# Substitutions in a nanobody against a Bacteroidales lipocalin family protein

The target is a lipocalin family protein from Bacteroidales, or possibly one domain of it.

Target sequence: MENITGKWTFNEEFECGTDKGFAYLEQNGERVVGYLEYEECIEDESPFMVRQMVEGTIKGNKIYLKGVEVLSPEGEPLPNYNLDTLEGTYTHEKKIVGHSYDSEDICGVFVMSREE

Starting nanobody, numbered sequentially rather than by an antibody scheme: QVQLQESGGGLVQAGGSLRLSCAASGRFSYILFMGWYRQAPGKEREFVATISYLGSTDYADSVKGRFTISRDNAKNTVYLQMNSLKPEDTAVYYCAAALYVPVEDLRDEEAFQYWGQGTQVTVSS

In silico complex, binder last:
Amino acid sequence: MENITGKWTFNEEFECGTDKGFAYLEQNGERVVGYLEYEECIEDESPFMVRQMVEGTIKGNKIYLKGVEVLSPEGEPLPNYNLDTLEGTYTHEKKIVGHSYDSEDICGVFVMSREE
Amino acid sequence: QVQLQESGGGLVQAGGSLRLSCAASGRFSYILFMGWYRQAPGKEREFVATISYLGSTDYADSVKGRFTISRDNAKNTVYLQMNSLKPEDTAVYYCAAALYVPVEDLRDEEAFQYWGQGTQVTVSS
Repeated sequence: MENITGKWTFNEEFECGTDKGFAYLEQNGERVVGYLEYEECIEDESPFMVRQMVEGTIKGNKIYLKGVEVLSPEGEPLPNYNLDTLEGTYTHEKKIVGHSYDSEDICGVFVMSREE
Repeated sequence: QVQLQESGGGLVQAGGSLRLSCAASGRFSYILFMGWYRQAPGKEREFVATISYLGSTDYADSVKGRFTISRDNAKNTVYLQMNSLKPEDTAVYYCAAALYVPVEDLRDEEAFQYWGQGTQVTVSS
């Protein structure tokens, strides 16, 4: 399996909105750390920027990430933003695709692709 | 935000050793990259070494084999063990930290958001 360390585009769709941006991931063995940084657009609301620090594991081609802290890009707390759990698969097309869940059980589908 | 405090600089004879430390404090979950840069009088600040949160390292060719970067994530501290020091290593050494990576080249100073005040290393011949 190819090491997933690096910068990825990040696109996610869920029932009431979308997330578009980037992920940075660092892998060492089965450990993964990093962050997601994206613009979230929710129906009938103004878009806003999120940085969610994540940590997790890789087993085979499965990637498991969970959020540990959510801040604006400027470092301000985002009150009421729920941490996500992401469960993905590294595909033969060299993408990470999967599902996300937050503490309110809002489910999304995400795709990460290498950024050139 | 993040504050970086270097220590361990000083005067040493050529062939000697020094160990620099840099402790990070402030508001963060973890720091993805920490590193060392140096600036000699009349020169631009140059890359020395970086280390990722999970332990991946990179070194400038001029220090490879002589310097070792390491970090203790529980203490949010990065170290630079400098062996076989030469007069050309004389510089102010700056600690740097990146919470996120705005550029892909970690040898580029723009990769780092936070910097220490620097610590002087002087290597006499």

All structures and binding effects described here are computed predictions, and none has been measured.

## Trial 1

Arg27Leu, Leu32Asp, Tyr53Trp and Val101Trp enter the starting nanobody together. Arg27 forms a salt bridge with target Glu69 and rests on target Pro77, while Leu32 lies against the target's Tyr24 and Tyr35. Tyr53 touches target Val33, and the Val101 backbone hydrogen-bonds to target Tyr35.

Predicted binding is weaker, so the start remains the running best. The variant has no reliable modelled pose. A carboxylate beside aromatic rings and a lost salt bridge are both plausible costs, but their effects cannot be separated from the other changes.

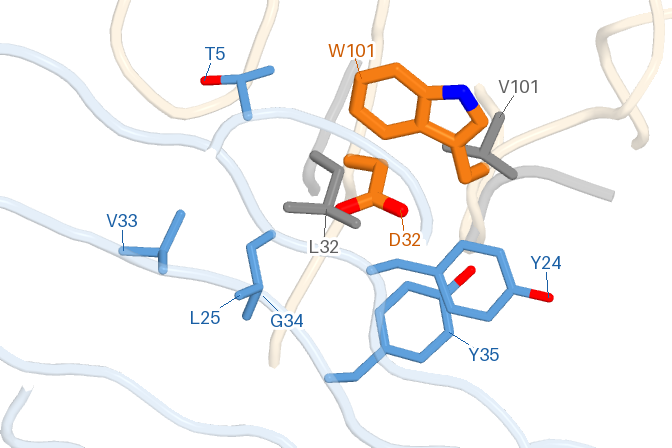
Val101Trp and Leu32Asp near target Tyr24, Val33 and Tyr35, with old side chains gray, new ones orange and target residues blue. Only one of the repeated predictions is pictured each time, with dashes for its possible hydrogen bonds; the discussion ignores those that don't recur across predictions.

## Trial 2

This trial combines Arg27Asn, Leu32Thr, Tyr53Phe and Pro102Asp. On the target, Arg27 reaches Glu69 and Pro77, Leu32 meets Tyr24 and Tyr35, and Tyr53 meets Val33. Binder Pro102, in CDR3, has no consistent partner.

The combination is computed to be unfavorable and is dropped. Its placement is too uncertain to assign contacts. Asparagine cannot form a salt bridge and threonine offers less nonpolar surface than leucine, so either might contribute.

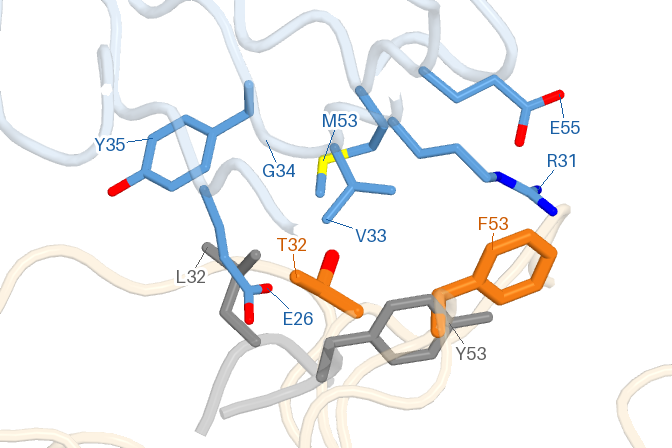
Leu32Thr and Tyr53Phe with target Glu26, Val33, Tyr35 and Met53.

## Trial 3

The substitutions are Leu32Val, Phe33Thr, Leu54Tyr and Leu99Tyr. Leu32 and Phe33 share target Tyr24, and Leu32 also meets target Tyr35. Leu54 lies across target Glu26, Gln27, Asn28, Arg31 and Val33, with backbone hydrogen bonds to Glu26 and Asn28. Leu99 only grazes target Tyr35 and Met53.

Together they are predicted to destabilize the complex, and none is kept. No dependable binding geometry emerges, although shrinking both side chains on target Tyr24 could leave that ring poorly covered.

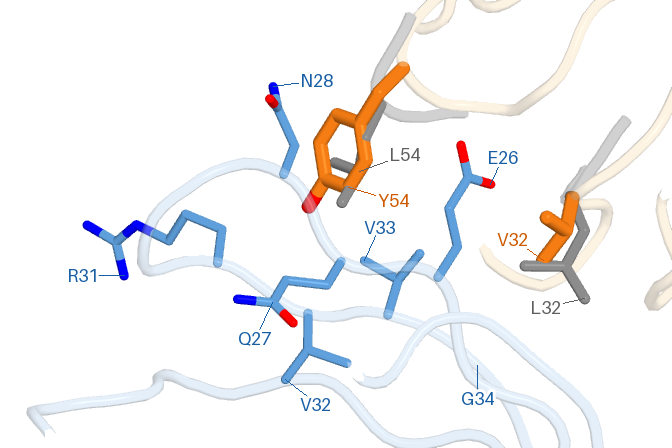
Leu54Tyr and Leu32Val with target Glu26, Asn28, Arg31 and Val33.

## Trial 4

Phe28Trp enlarges a CDR1 ring that makes only glancing contact with target Glu69.

Predicted binding is weaker than for the running best, so Phe28 stays. The variant cannot be placed reliably, and the slight original contact does not explain the loss.

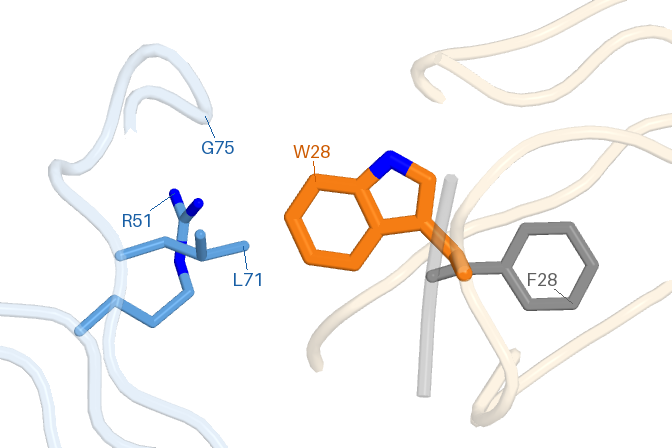
Phe28Trp, laid onto the earlier design's pose, near target Arg51, Leu71 and Gly75.

## Trial 5

Leu32Val now comes alone, shortening the CDR1 side chain that rests on target Tyr24 and Tyr35.

The substitution is computed to be unfavorable, and Leu32 is retained. There is no trustworthy pose to inspect. Valine is still hydrophobic but branches closer to the backbone, which suggests that reach and shape matter here as well as nonpolar character.

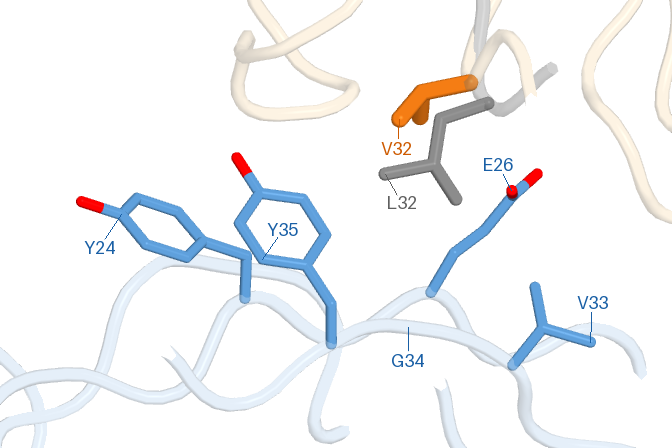
Leu32Val beside target Tyr24, Val33 and Tyr35.

## Trial 6

Ser56Arg replaces a small CDR2 residue that just brushes target Glu26.

Predicted binding is much stronger, and this variant becomes the running best. Arg56 hydrogen-bonds to target Thr5 and lies along Glu26. Its length probably spans a gap that serine cannot, while its positive charge should suit the neighboring carboxylate.

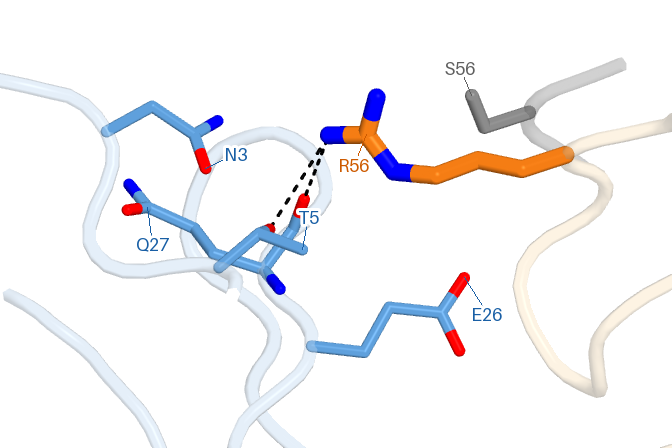
Ser56Arg with target Asn3, Thr5, Glu26 and Gln27.

## Trial 7

With Arg56 in place, Gly55Arg changes the adjacent binder residue, which has only marginal contact with target Glu26.

This is predicted to destabilize the complex greatly, so Gly55 stays. Arg55 finds no lasting target partner. Glycine may allow a CDR2 backbone shape that arginine strains, and a positive charge probably helps little unless it can reach an acidic group.

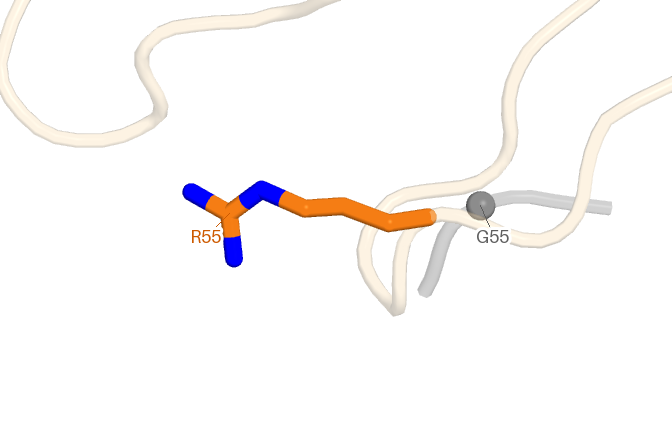
Gly55Arg, with no target residue close enough to be drawn.

## Trial 8

Tyr30Trp alters a CDR1 residue that sits against target Val33 and Met53 and hydrogen-bonds to the backbone of target Gly34 and Val54.

The exchange is computed to be unfavorable and is not carried forward. Trp30 touches target Val33, Gly34, Met53 and Val68 but lacks those hydrogen bonds. The bulkier ring may fit awkwardly against these strands despite its contacts.

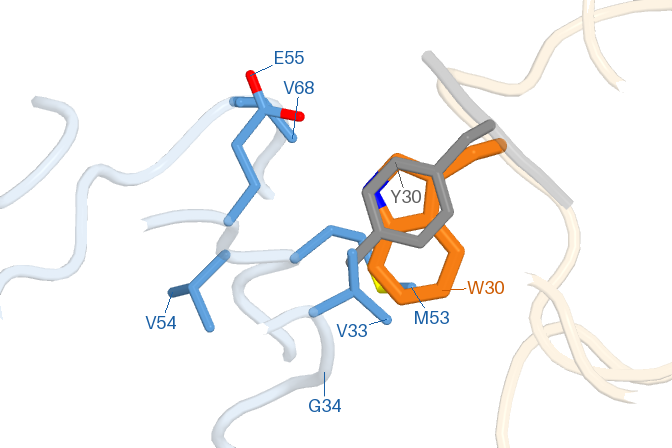
Tyr30Trp among target Val33, Gly34, Met53 and Val68.

## Trial 9

Tyr30Leu replaces the same tyrosine, with its ring on target Val33 and Met53 and its hydrogen bonds to the target backbone.

Predicted binding is essentially unchanged, and the running best keeps Tyr30. Leu30 contacts only target Met53, while binder Val101 gains contact with target Tyr24. The tyrosine's hydrogen bonds therefore seem dispensable, making bulk the likelier problem with tryptophan.

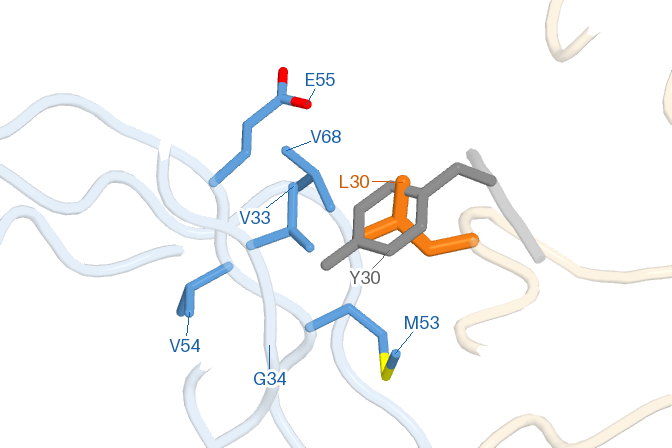
Tyr30Leu among target Val33, Gly34, Met53 and Val54.

## Trial 10

Val101Ile lengthens a CDR3 residue whose contact is a backbone hydrogen bond to target Tyr35.

The substitution is predicted to stabilize the complex, and it joins Arg56 in the running best. Ile101 keeps the hydrogen bond and also leans on target Tyr24. The added carbon probably helps by covering part of that ring without disturbing the backbone.

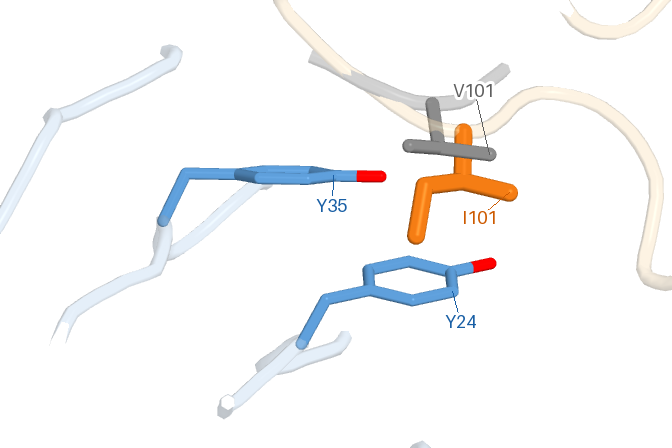
Val101Ile beside target Tyr24 and Tyr35.

## Trial 11

Arg27Phe, Ser29Asp, Tyr100Ala and Ile101Leu are tried together. In the running best, Arg27 touches target Pro77, and Ser29 meets target Glu69, also bonding to it through the backbone. Tyr100 lies against target Tyr35 and Arg51, and Ile101 engages target Tyr24 and Tyr35.

Predicted binding is far weaker, and the set is discarded. No convincing pose results. Asp29 could repel target Glu69, and Ala100 gives up a broad aromatic surface, but neither effect is isolated.

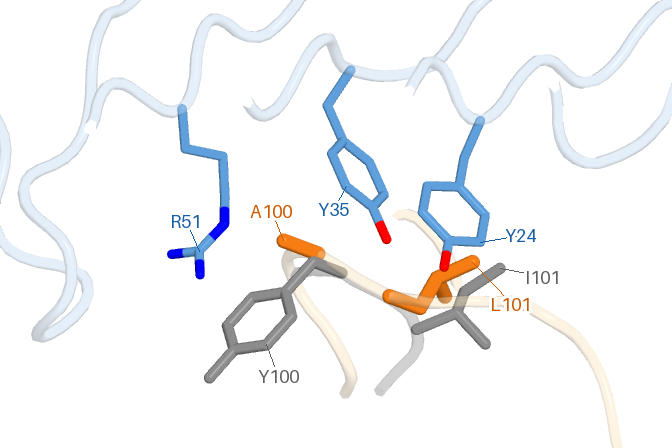
Tyr100Ala and Ile101Leu, laid onto the earlier design's pose, near target Tyr24, Tyr35 and Arg51.

## Trial 12

Ser29Pro changes the CDR1 serine that touches target Glu69 and makes a backbone hydrogen bond to it.

The change is computed to be highly unfavorable, leaving the running best as it is. The nanobody shifts, and Pro29 settles against target Arg51 and Met53. Binder Tyr30 trades its bonds to the target backbone for one to target Glu55, and Tyr100 leaves target Arg51. Arg27 gains contact with target Gly75, and the Tyr53 backbone bonds to target Glu26. Proline is rigid and has no amide hydrogen to donate, which may drive this rearrangement.

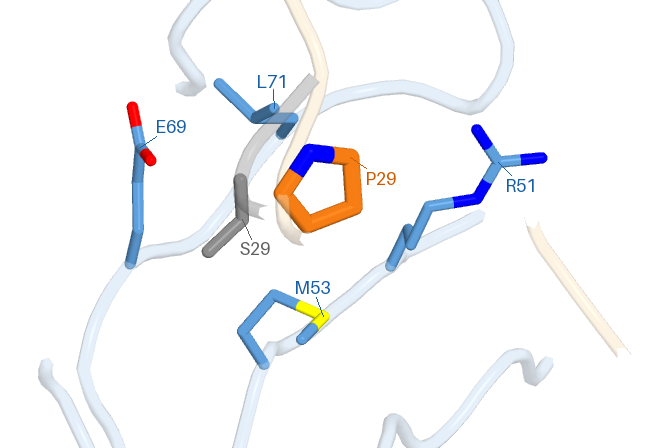
Ser29Pro, with the old binder laid onto the new pose, near target Arg51, Met53 and Glu69.

## Trial 13

Ser52Phe puts an aromatic ring in place of a CDR2 hydroxyl that hydrogen-bonds to target Glu26.

Predicted binding is weaker, so Ser52 remains. Phe52 presses against target Tyr24 and Glu26, and Leu54 gains contact with target Val32. Arg56 adds a hydrogen bond to target Tyr24 and a salt bridge with Glu26. These gains apparently fail to repay the cost of replacing a carboxylate's polar partner with a nonpolar ring.

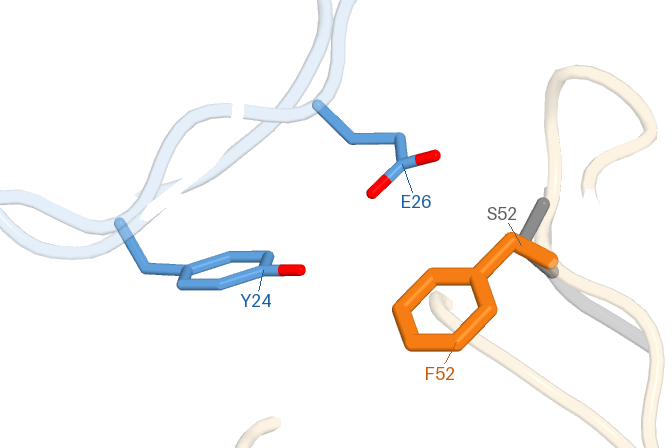
Ser52Phe beside target Tyr24 and Glu26.

## Trial 14

Arg56Leu replaces the CDR2 arginine, which in the model of the running best only skims target Thr5 and Glu26.

The substitution is predicted to destabilize the complex severely, and Arg56 is kept. Leu56 does rest against Glu26, so contact alone seems insufficient. Both serine and leucine fare much worse than arginine, pointing to its charge and long polar reach as the useful features.

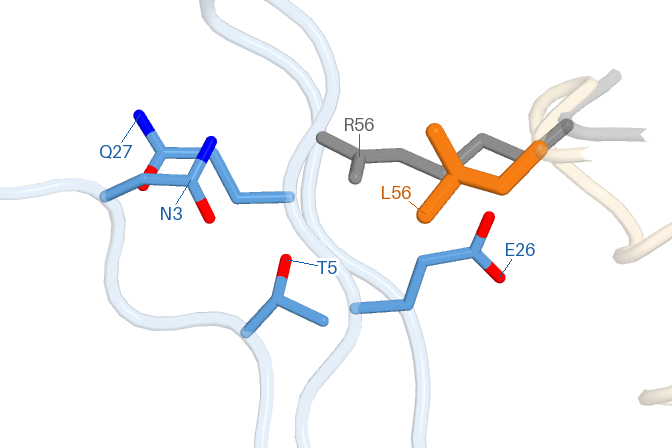
Arg56Leu with target Asn3, Thr5, Glu26 and Gln27.

## Trial 15

Leu54Asp introduces an acid where leucine covers target Glu26, Gln27, Asn28, Arg31 and Val33 and makes a backbone hydrogen bond to Asn28.

Predicted binding is much weaker, and the variant is set aside. Asp54 hydrogen-bonds to target Thr5 and, through its backbone, to Glu26, but its charge sits close to that glutamate's. Other contacts rearrange: despite some gains, Ser52 loses its bond to target Glu26 and Ser29 its bond to target Glu69. Repulsion and lost nonpolar coverage probably both contribute.

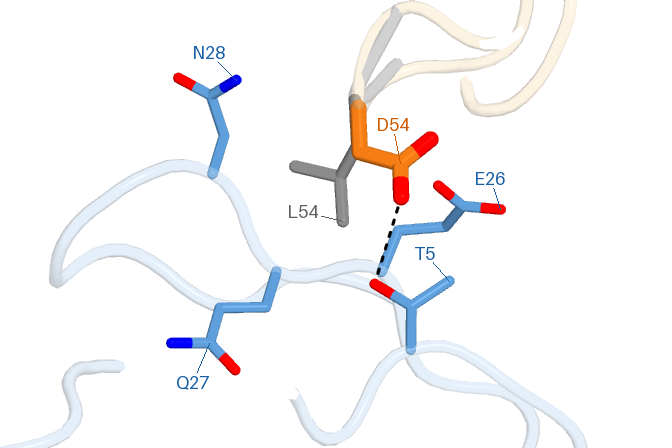
Leu54Asp, with the old binder laid onto the new pose, near target Thr5, Glu26 and Asn28.

## Trial 16

This trial combines Ser29Pro, Tyr30Met, Leu54Phe and Ile101Val. Ser29 engages target Glu69, while Tyr30 touches target Val33, Met53 and Val68 and bonds to the target backbone. Leu54 covers the target patch around Asn28, and Ile101 meets target Tyr24 and Tyr35.

The combination is computed to be favorable and becomes the running best. Pro29 rests on target Met53 and Glu69, and Met30 on target Val33 and Met53. Phe54 covers the leucine's patch plus target Val32, and the backbones of both Phe54 and Tyr53 bond to target Glu26. Val101 keeps only its bond to target Tyr35, while Leu32 gains target Gly34 and Met53.

Pro29 alone is strongly unfavorable in the predictions, and Val101 undoes an earlier gain, so context appears to matter. Flexible Met30 might accommodate the proline, or Phe54 might outweigh the costs, but no variant isolates either.

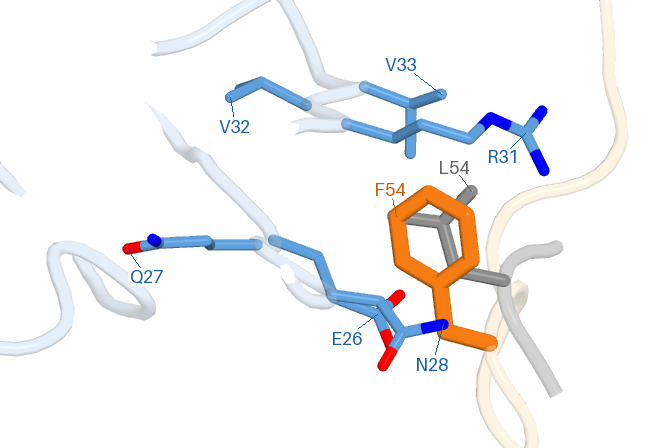
Leu54Phe against target Glu26, Gln27, Asn28, Arg31, Val32 and Val33.

## Trial 17

Leu32Glu places a charge where the binder's leucine now contacts target Tyr24, Val33, Gly34, Tyr35 and Met53.

Predicted binding is far weaker, so Leu32 stays. The modelling yields no reliable arrangement of the complex. A carboxylate in this largely nonpolar site would probably shed water with little compensation.

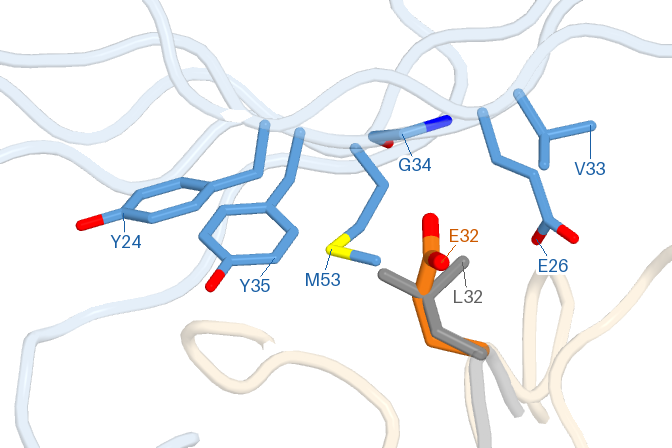
Leu32Glu among target Tyr24, Val33, Tyr35 and Met53.

## Trial 18

Tyr100Glu replaces the CDR3 ring lying against target Tyr35 and Arg51.

The substitution is computed to be strongly unfavorable, and the running best keeps Tyr100. Glutamate could in principle pair with Arg51, but no credible pose supports this. The site more likely rewards a broad ring that can lie against both target side chains.

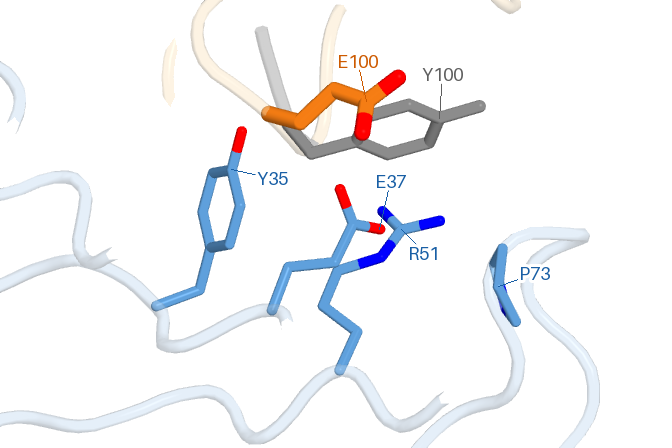
Tyr100Glu near target Tyr35, Glu37, Arg51 and Pro73.

## The best design overall

The design from trial 16 ranks highest, differing from the start by Ser29Pro, Tyr30Met, Leu54Phe and Ser56Arg. Its predicted binding is much stronger than the start's, and its interface is modelled with moderate confidence.

Final sequence: QVQLQESGGGLVQAGGSLRLSCAASGRFPMILFMGWYRQAPGKEREFVATISYFGRTDYADSVKGRFTISRDNAKNTVYLQMNSLKPEDTAVYYCAAALYVPVEDLRDEEAFQYWGQGTQVTVSS

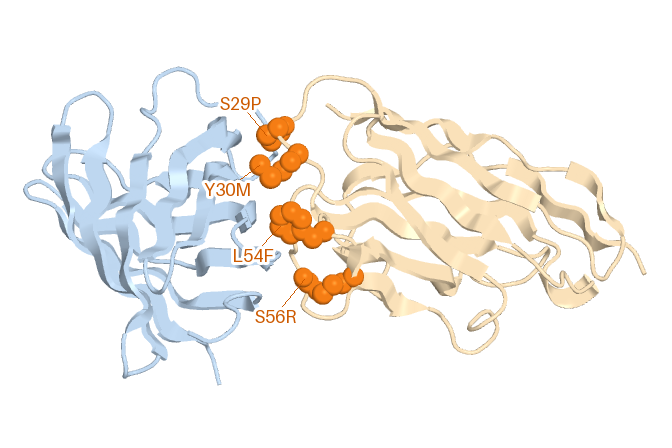
The whole final complex, with the target pale blue, the binder pale orange and side chains that differ from the start as orange spheres.

## What this target wants from a binder

The predictions favor nonpolar coverage of the target strands bearing Tyr24, Val33, Tyr35 and Met53. Binder Leu32 is central, with Phe33 beside it, and both valine and glutamate do worse at 32. Position 30 accepts tyrosine or leucine, and methionine in combination, but tryptophan is disfavored. In CDR3, the models prefer tyrosine to glutamate at 100. Position 101 supplies a backbone bond to target Tyr35, and isoleucine beats valine in the direct comparison, although the best design carries valine.

Around target Glu26, the predictions favor a small hydrogen-bonding residue at binder position 52, glycine at 55 and arginine at 56, the largest computed gain from a single substitution. Position 54 suits a sizable hydrophobic side chain such as leucine or phenylalanine.

The predictions argue against acids at binder positions 32, 54 and 100, and against larger aromatic side chains at 28, 30 and 52. Proline at 29 is disfavored alone and appears in a favorable design only alongside other substitutions.